# Designing a minibinder for a bacterial acyl-CoA thioesterase

Target, a bacterial acyl-CoA thioesterase: MMTVRLRLAAMLTRWFFTERRQAPAPVSRLTMRCSLFDCDINRHMNNSRYLALMDLGRYHLTLISGLGRELWRRRWFPVLVRAEIDFKRSIKPGERFVLETSLAEVGTKRVVLAQRFWLGDTLVAEALVTGVFIHRGKGQPLAEMLEQFRDLWPEIDASLAQGSTSA

Starting binder: MDAFQRALDLVQQEFQEDRNNAKIVLYDADGHQYLEVYRRNADGSEALLVRYRIDDNGFGVTLREVDA

Predicted starting complex, target first:
Amino acid sequence: MMTVRLRLAAMLTRWFFTERRQAPAPVSRLTMRCSLFDCDINRHMNNSRYLALMDLGRYHLTLISGLGRELWRRRWFPVLVRAEIDFKRSIKPGERFVLETSLAEVGTKRVVLAQRFWLGDTLVAEALVTGVFIHRGKGQPLAEMLEQFRDLWPEIDASLAQGSTSA
Amino acid sequence: MDAFQRALDLVQQEFQEDRNNAKIVLYDADGHQYLEVYRRNADGSEALLVRYRIDDNGFGVTLREVDA
């Protein structure tokens, strides 16, 4: 996990000095290069490393969107409850890839994020990740908090309307 | 999350040949954690290959195959 910790530090440094003063962004894109420390003996990225990098992508999205300030103020702790990961093509040492993280769906107490790994224009992995936010052991009303972000994420309106009326 | 990552490492060697046509589902249900492996068919349908319950005893992770 040393490479993931170094990537976290670089991401936080870039955010602190550069991104936090920019307009809020609705999508995270992290450009990274696969190293030998990311790979197994077959010289392709370990499946568990995808999960670790996806954590970084979600963290970055909370920072650049302004959501992180709200979560910190409310003391809401993110918990992953489901992940669906579709592996399409291996990532090999030396390859430069982009991890894209975006909002897919909002429920009353849960959020679904889409995370995609790109080699250039080739989609090599994609995932749907479901999370909840916990405070004092209880799931929190995420949809109410996210209403202030409707201009940033139009998906909020579509998701809440569908979730409210779905049978 | 650490249990999910450990479980993925345990299963990775078993499905290496099918990896690029595979979908992994990780979830919590009924107080337990699960890992499912699906194969994507040419027509876009998904076939469940195996379901594991993830048992984390603090010293390690083991996988128990359970019926779908």
């Amino acid at each position: 996990m040393m490479t993931v910790r170094l990537r976290l530090a670089a991401m936080l440094t870039r955010w602190f000095f550069t991104e936090r003063r920019q307009a809020p962004a609705p999508v995270s894109r992290l450009t990274m290069r696969c190293s030998l420390f990311d790979c197994d003996i077959n010289r392709h990225m370990n499946n568990s490393r995808y999960l670790a990098l996806m954590d970084l992508g979600r963290y970055h999205l909370t920072l650049i969107s302004g959501l992180g300030r709200e979560l910190w103020r409310r003391r809401w702790f993110p918990v992953l409850v489901r992940a669906e990961i579709d592996f399409k093509r291996s990532i090999k040492p030396g390859e430069r890839f982009v991890l894209e993280t975006s909002l897919a769906e909002v429920g009353t107490k849960r959020v679904v994020l889409a995370q995609r790994f790109w080699l250039g224009d080739t989609l090599v992995a994609e995932a749907l990740v479901t999370g909840v936010f916990i405070h004092r052991g209880k799931g929190q009303p995420l949809a109410e908090m996210l209403e202030q972000f409707r201009d940033l994420w139009p998906e909020i309106d579509a998701s809440l309307a569908q979730g409210s009326t779905s049978a | 999350m650490d249990a999910f990552q450990r479980a993925l490492d345990l299963v990775q060697q078993e499905f290496q040949e099918d990896r690029n046509n595979a979908k992994i589902v990780l979830y919590d249900a009924d107080g337990h954690q699960y890992l499912e492996v699906y194969r994507r068919n040419a027509d876009g349908s998904e076939a469940l290959l195996v379901r594991y319950r993830i048992d984390d005893n603090g010293f390690g992770v083991t996988l128990r195959e359970v019926d779908a």

All structures and outcomes here are model predictions, untested by experiment.

## 1. N20D

Problem: The binder's loop residue Asn20 rests against target Lys88 and Arg89. Is N20D a predicted upgrade for binding?

Solution: No, it's a sideways move. Asp20 keeps only the Lys88 contact and forms no salt bridge, despite its positive neighbours.

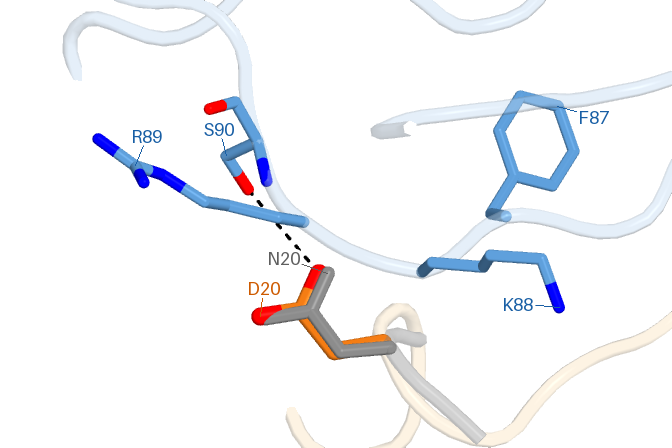
N20D near target Lys88 and Arg89, with the old side chain gray, the new one orange and target residues blue. In every panel, a dashed line is a polar contact in that particular model; a bond that most other predictions lack is treated as absent in the text.

## 2. L8Y

Problem: Leu8, on the binder's first helix, meets target Asn47, Ser48 and Leu51. Does L8Y damage the interface?

Solution: Yes, predicted binding suffers badly. Tyr8 loses Leu51, and binder Gln12 loses target Asn46 and Asn47. New polar contacts elsewhere don't compensate. The rigid ring probably crowds the helix.

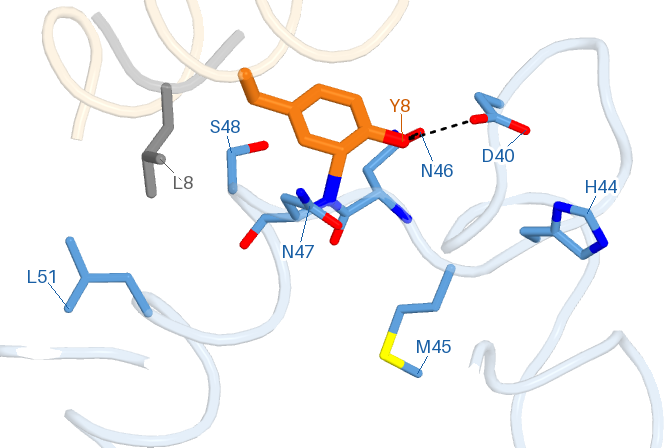
L8Y with target Asn47, Ser48 and Leu51.

## 3. Y27F

Problem: Tyr27, on the binder's first strand, lies against target Arg82. Can Y27F out-bind the running best?

Solution: No, a tie is predicted. Phe27 keeps the contact, so the hydroxyl seems dispensable.

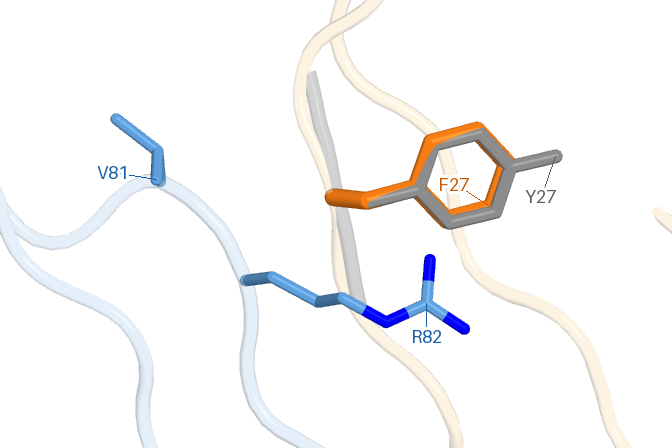
Y27F beside target Val81 and Arg82.

## 4. Q16L/K23E

Problem: Binder Gln16, in a loop, hydrogen-bonds to target His44, while Lys23, on the first strand, salt-bridges target Glu84. What would you expect from Q16L/K23E?

Solution: Expect far weaker binding. The model cannot place this variant reliably. Target Glu84 and Asp86 may repel Glu23, though Leu16 could share the blame.

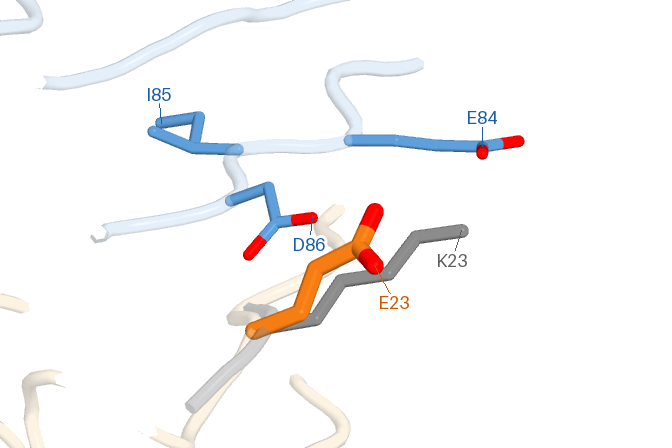
K23E near target Glu84 and Asp86, with the variant laid onto the earlier pose.

## 5. R19S/K23Y

Problem: The binder's loop residue Arg19 hydrogen-bonds to target His44, Met45 and Asn47, and Lys23 pairs with target Glu84. Is R19S/K23Y an upgrade?

Solution: No, it's a predicted downgrade. Ser19 only grazes the target, and Tyr23 trades the salt bridge for a hydrogen bond and wider packing. Either loss could matter.

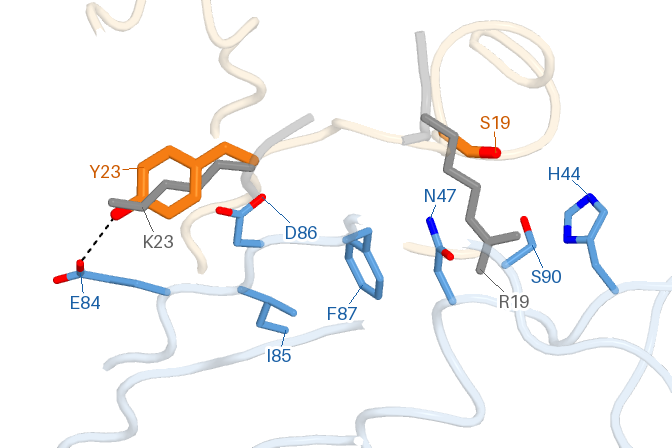
R19S/K23Y with target His44, Asn47, Glu84 and Asp86.

## 6. D28V

Problem: Asp28, on the binder's first strand, makes a backbone hydrogen bond with target Val81. Does D28V harm the interface?

Solution: No, predicted binding benefits, making this the running best. The backbone bond stays, and binder Gln16 releases target His44. Contacts don't explain the gain; valine's preference for strands may.

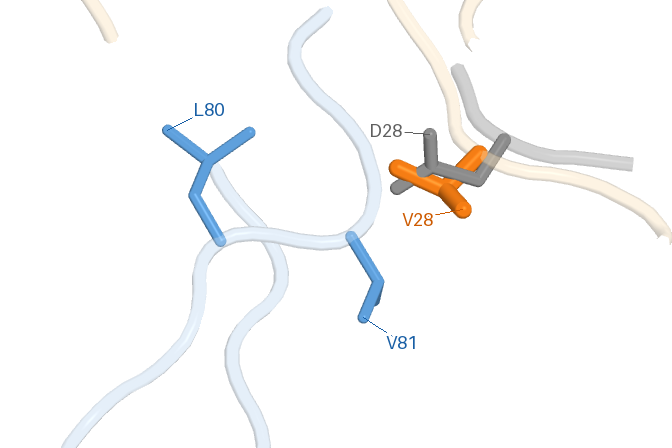
D28V beside target Leu80 and Val81.

## 7. V25S/R40T

Problem: On neighbouring binder strands, Val25 touches target Glu84, and Arg40 bonds to target Asp86 and the Phe87 backbone. Can V25S/R40T beat the running best?

Solution: No, predicted binding falls short. Ser25 hydrogen-bonds to target Arg82, but Thr40 hardly reaches Asp86. Losing that salt bridge or weakening the strand could be responsible.

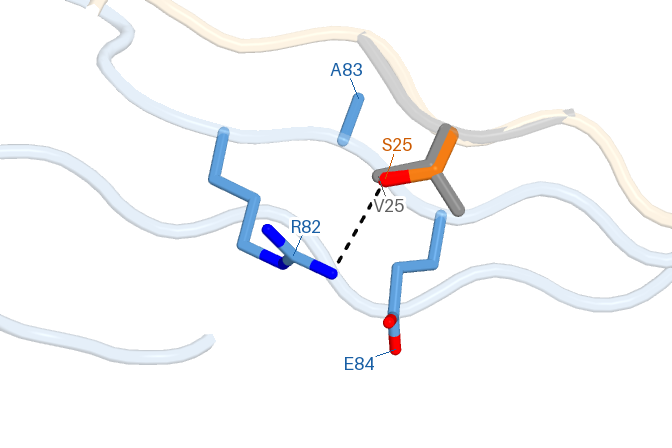
V25S near target Arg82, Ala83 and Glu84.

## 8. I24V

Problem: The binder's strand residue Ile24 pairs backbones with target Ile85 and leans on Phe87. What should I24V do?

Solution: Expect roughly unchanged binding. Val24 keeps both contacts, suggesting the extra carbon adds little.

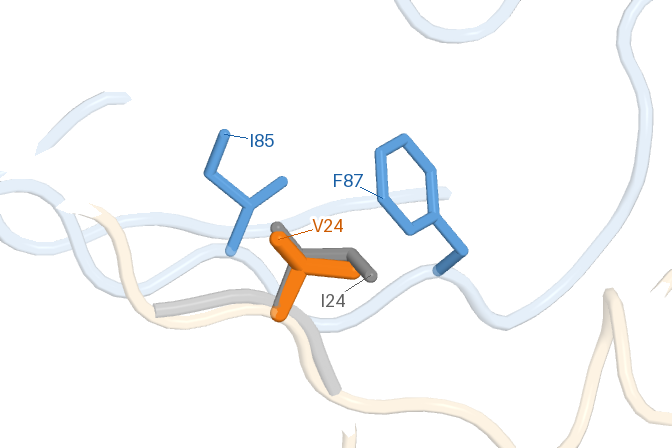
I24V with target Ile85 and Phe87.

## 9. R19I/Y27W

Problem: Binder Arg19 now bonds to target Asp40, Met45, Asn47 and Ser90, while Tyr27 meets target Arg82. Is R19I/Y27W an upgrade?

Solution: No, the prediction moves sideways. Ile19 simply rests on Asn47, and Trp27 keeps Arg82. Arginine's polar network seems replaceable, unless the larger ring offsets its loss.

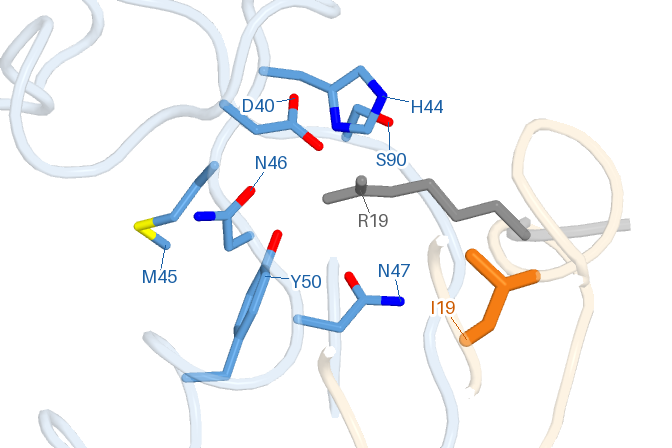
R19I near target Asp40, Met45, Asn47 and Ser90.

## 10. Q5F/L26S

Problem: The binder's helix residue Gln5 and strand residue Leu26 both touch target Leu51. Does Q5F/L26S damage the interface?

Solution: Yes, predicted binding drops sharply. Phe5 adds target Ala52, while Ser26 keeps its backbone bond to target Ala83 but loses Leu51. A polar gap in the hydrophobic packing is plausible, though neither swap is isolated.

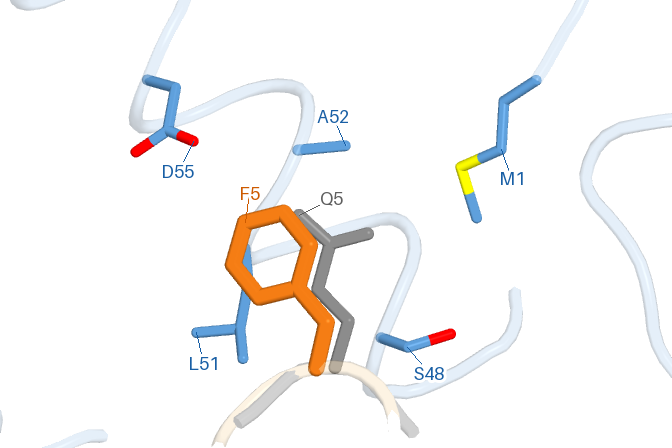
Q5F with target Ser48, Leu51, Ala52 and Asp55.

## 11. F4W/N20D

Problem: The binder's helix residue Phe4 touches target Leu80, and Asn20 meets target Lys88 and Arg89. Can F4W/N20D out-bind the running best?

Solution: Yes, the model says it can, and both swaps carry forward. Trp4 spans target Leu80 through Ala83, while Asp20 keeps only Lys88. Since N20D alone tied earlier, the broader ring probably supplies the gain.

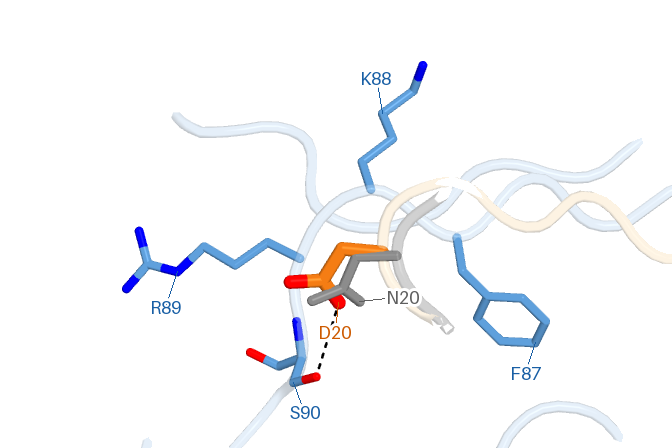
N20D near target Lys88, Arg89 and Ser90.

## 12. Q5I/Q12W/D20T

Problem: Binder Gln5 touches target Ser48, Leu51 and Ala52. Along the same helix, Gln12 hydrogen-bonds to target Asp40 and Asn47, and Asp20, in the loop, meets target Lys88. What follows from Q5I/Q12W/D20T?

Solution: Expect weaker binding. Ile5 loses Ser48, Trp12 merely rests on Asn47, and Thr20 shifts to target Arg89. Gln12's lost hydrogen bonds are one possible cause.

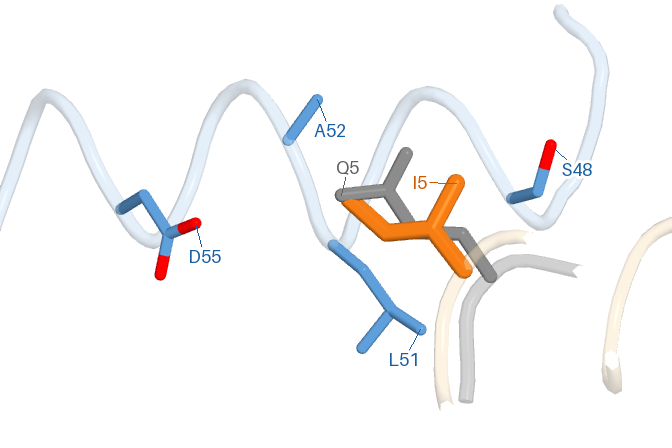
Q5I with target Ser48, Leu51 and Ala52.

## 13. D9V/K23R/Y27K

Problem: The binder's helix residue Asp9 hydrogen-bonds to target Ser48, Lys23 contacts target Glu84 and Asp86, and Tyr27 meets target Arg82. Is D9V/K23R/Y27K an upgrade?

Solution: No, it's a steep predicted downgrade, with no trustworthy binding position. Arg82 may repel Lys27, but the three swaps cannot be separated.

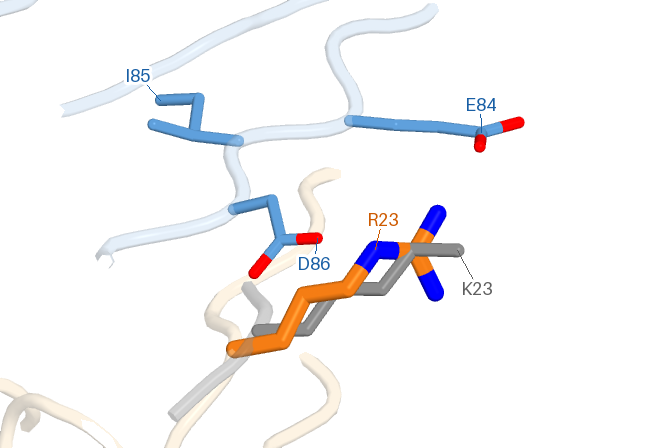
K23R near target Glu84 and Asp86, with the variant superimposed on the earlier pose.

## 14. L8M/N21Q

Problem: Binder Leu8 meets target Asn47, Ser48 and Leu51, and the loop residue Asn21 brushes target Phe87. Does L8M/N21Q hurt the interface?

Solution: No, predicted binding holds. Met8 keeps those contacts and reaches Phe87, while Gln21 stays peripheral. Flexible methionine apparently fits where tyrosine struggles.

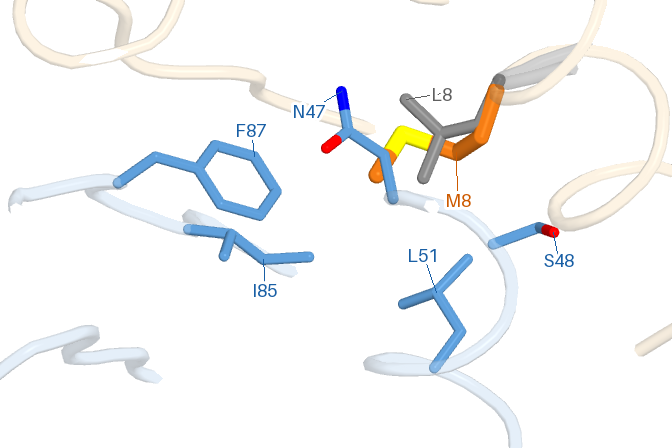
L8M with target Asn47, Ser48, Leu51 and Phe87.

## 15. L8V/Q16E/A22L

Problem: Binder Leu8 sits against target Asn47, Ser48 and Leu51, Gln16 skims target Asn42, and the strand residue Ala22 pairs backbones with target Phe87. Can L8V/Q16E/A22L beat the running best?

Solution: Yes, it's predicted to, and all three carry forward. Val8 and Leu22 preserve the old contacts. Glu16 hydrogen-bonds to Asn42, despite nearing the like-charged target Asp40. That bond or an easier helix fit may help, but no swap earns individual credit.

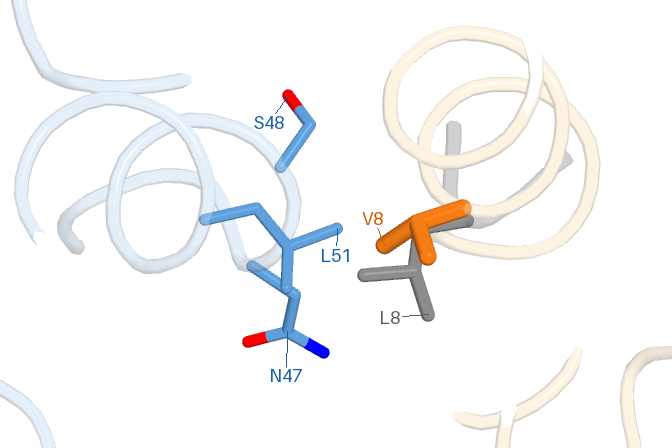
L8V with target Asn47, Ser48 and Leu51.

## 16. Q5E/D9F

Problem: Binder Gln5 touches target Leu51 and Ala52 and hydrogen-bonds to Asp55, while Asp9 bonds to target Ser48. What would Q5E/D9F do?

Solution: Expect little change in binding. Glu5 keeps the packing but faces Asp55 with a like charge, and Phe9 only brushes the target. Neither lost hydrogen bond appears essential.

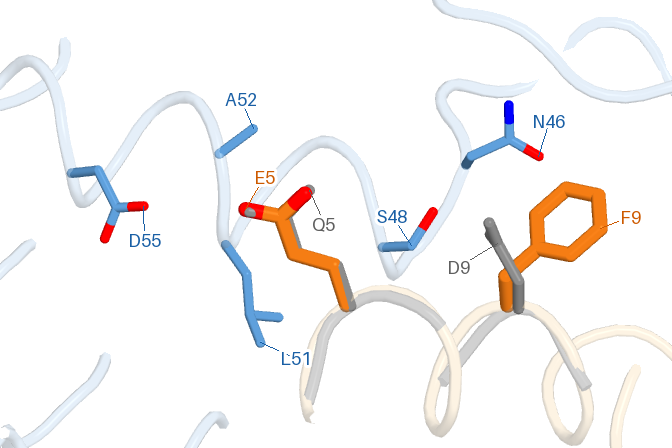
Q5E/D9F near target Ser48, Leu51, Ala52 and Asp55.

## What the target wants

The best design is variant 15, carrying F4W/L8V/Q16E/N20D/A22L/D28V. It is predicted to bind far better than the start.

Final binder: MDAWQRAVDLVQQEFEEDRDNLKIVLYVADGHQYLEVYRRNADGSEALLVRYRIDDNGFGVTLREVDA

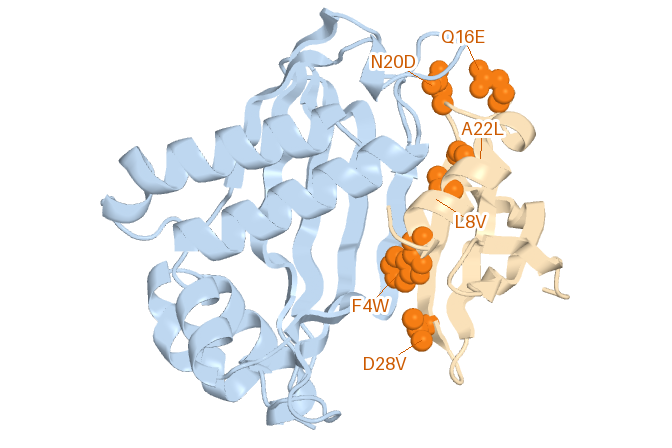
The final complex, with the target pale blue, the binder pale orange and changed side chains as orange spheres.

The predictions favor a binder strand, residues 22 to 28, whose backbone pairs with target Val81, Ala83, Ile85 and Phe87. Hydrophobic side chains suit positions 22, 24, 26 and 28, with valine preferred over aspartate at 28. Position 27 accepts several aromatics against target Arg82.

On the binder's helix, they favor tryptophan at 4, covering target Leu80 through Ala83, and a non-aromatic hydrophobic residue at 8, beside target Leu51. Binder Gln12, Lys23 and Arg40 are worth keeping for their bonds to target Asp40, Glu84 and Asp86, respectively, though none is swapped alone. Binder positions 9, 20 and 21 look more forgiving.

The clearest thing to avoid is tyrosine at binder position 8. Serine at 26, glutamate at 23 and lysine at 27 are also suspect, although each appears only alongside other swaps.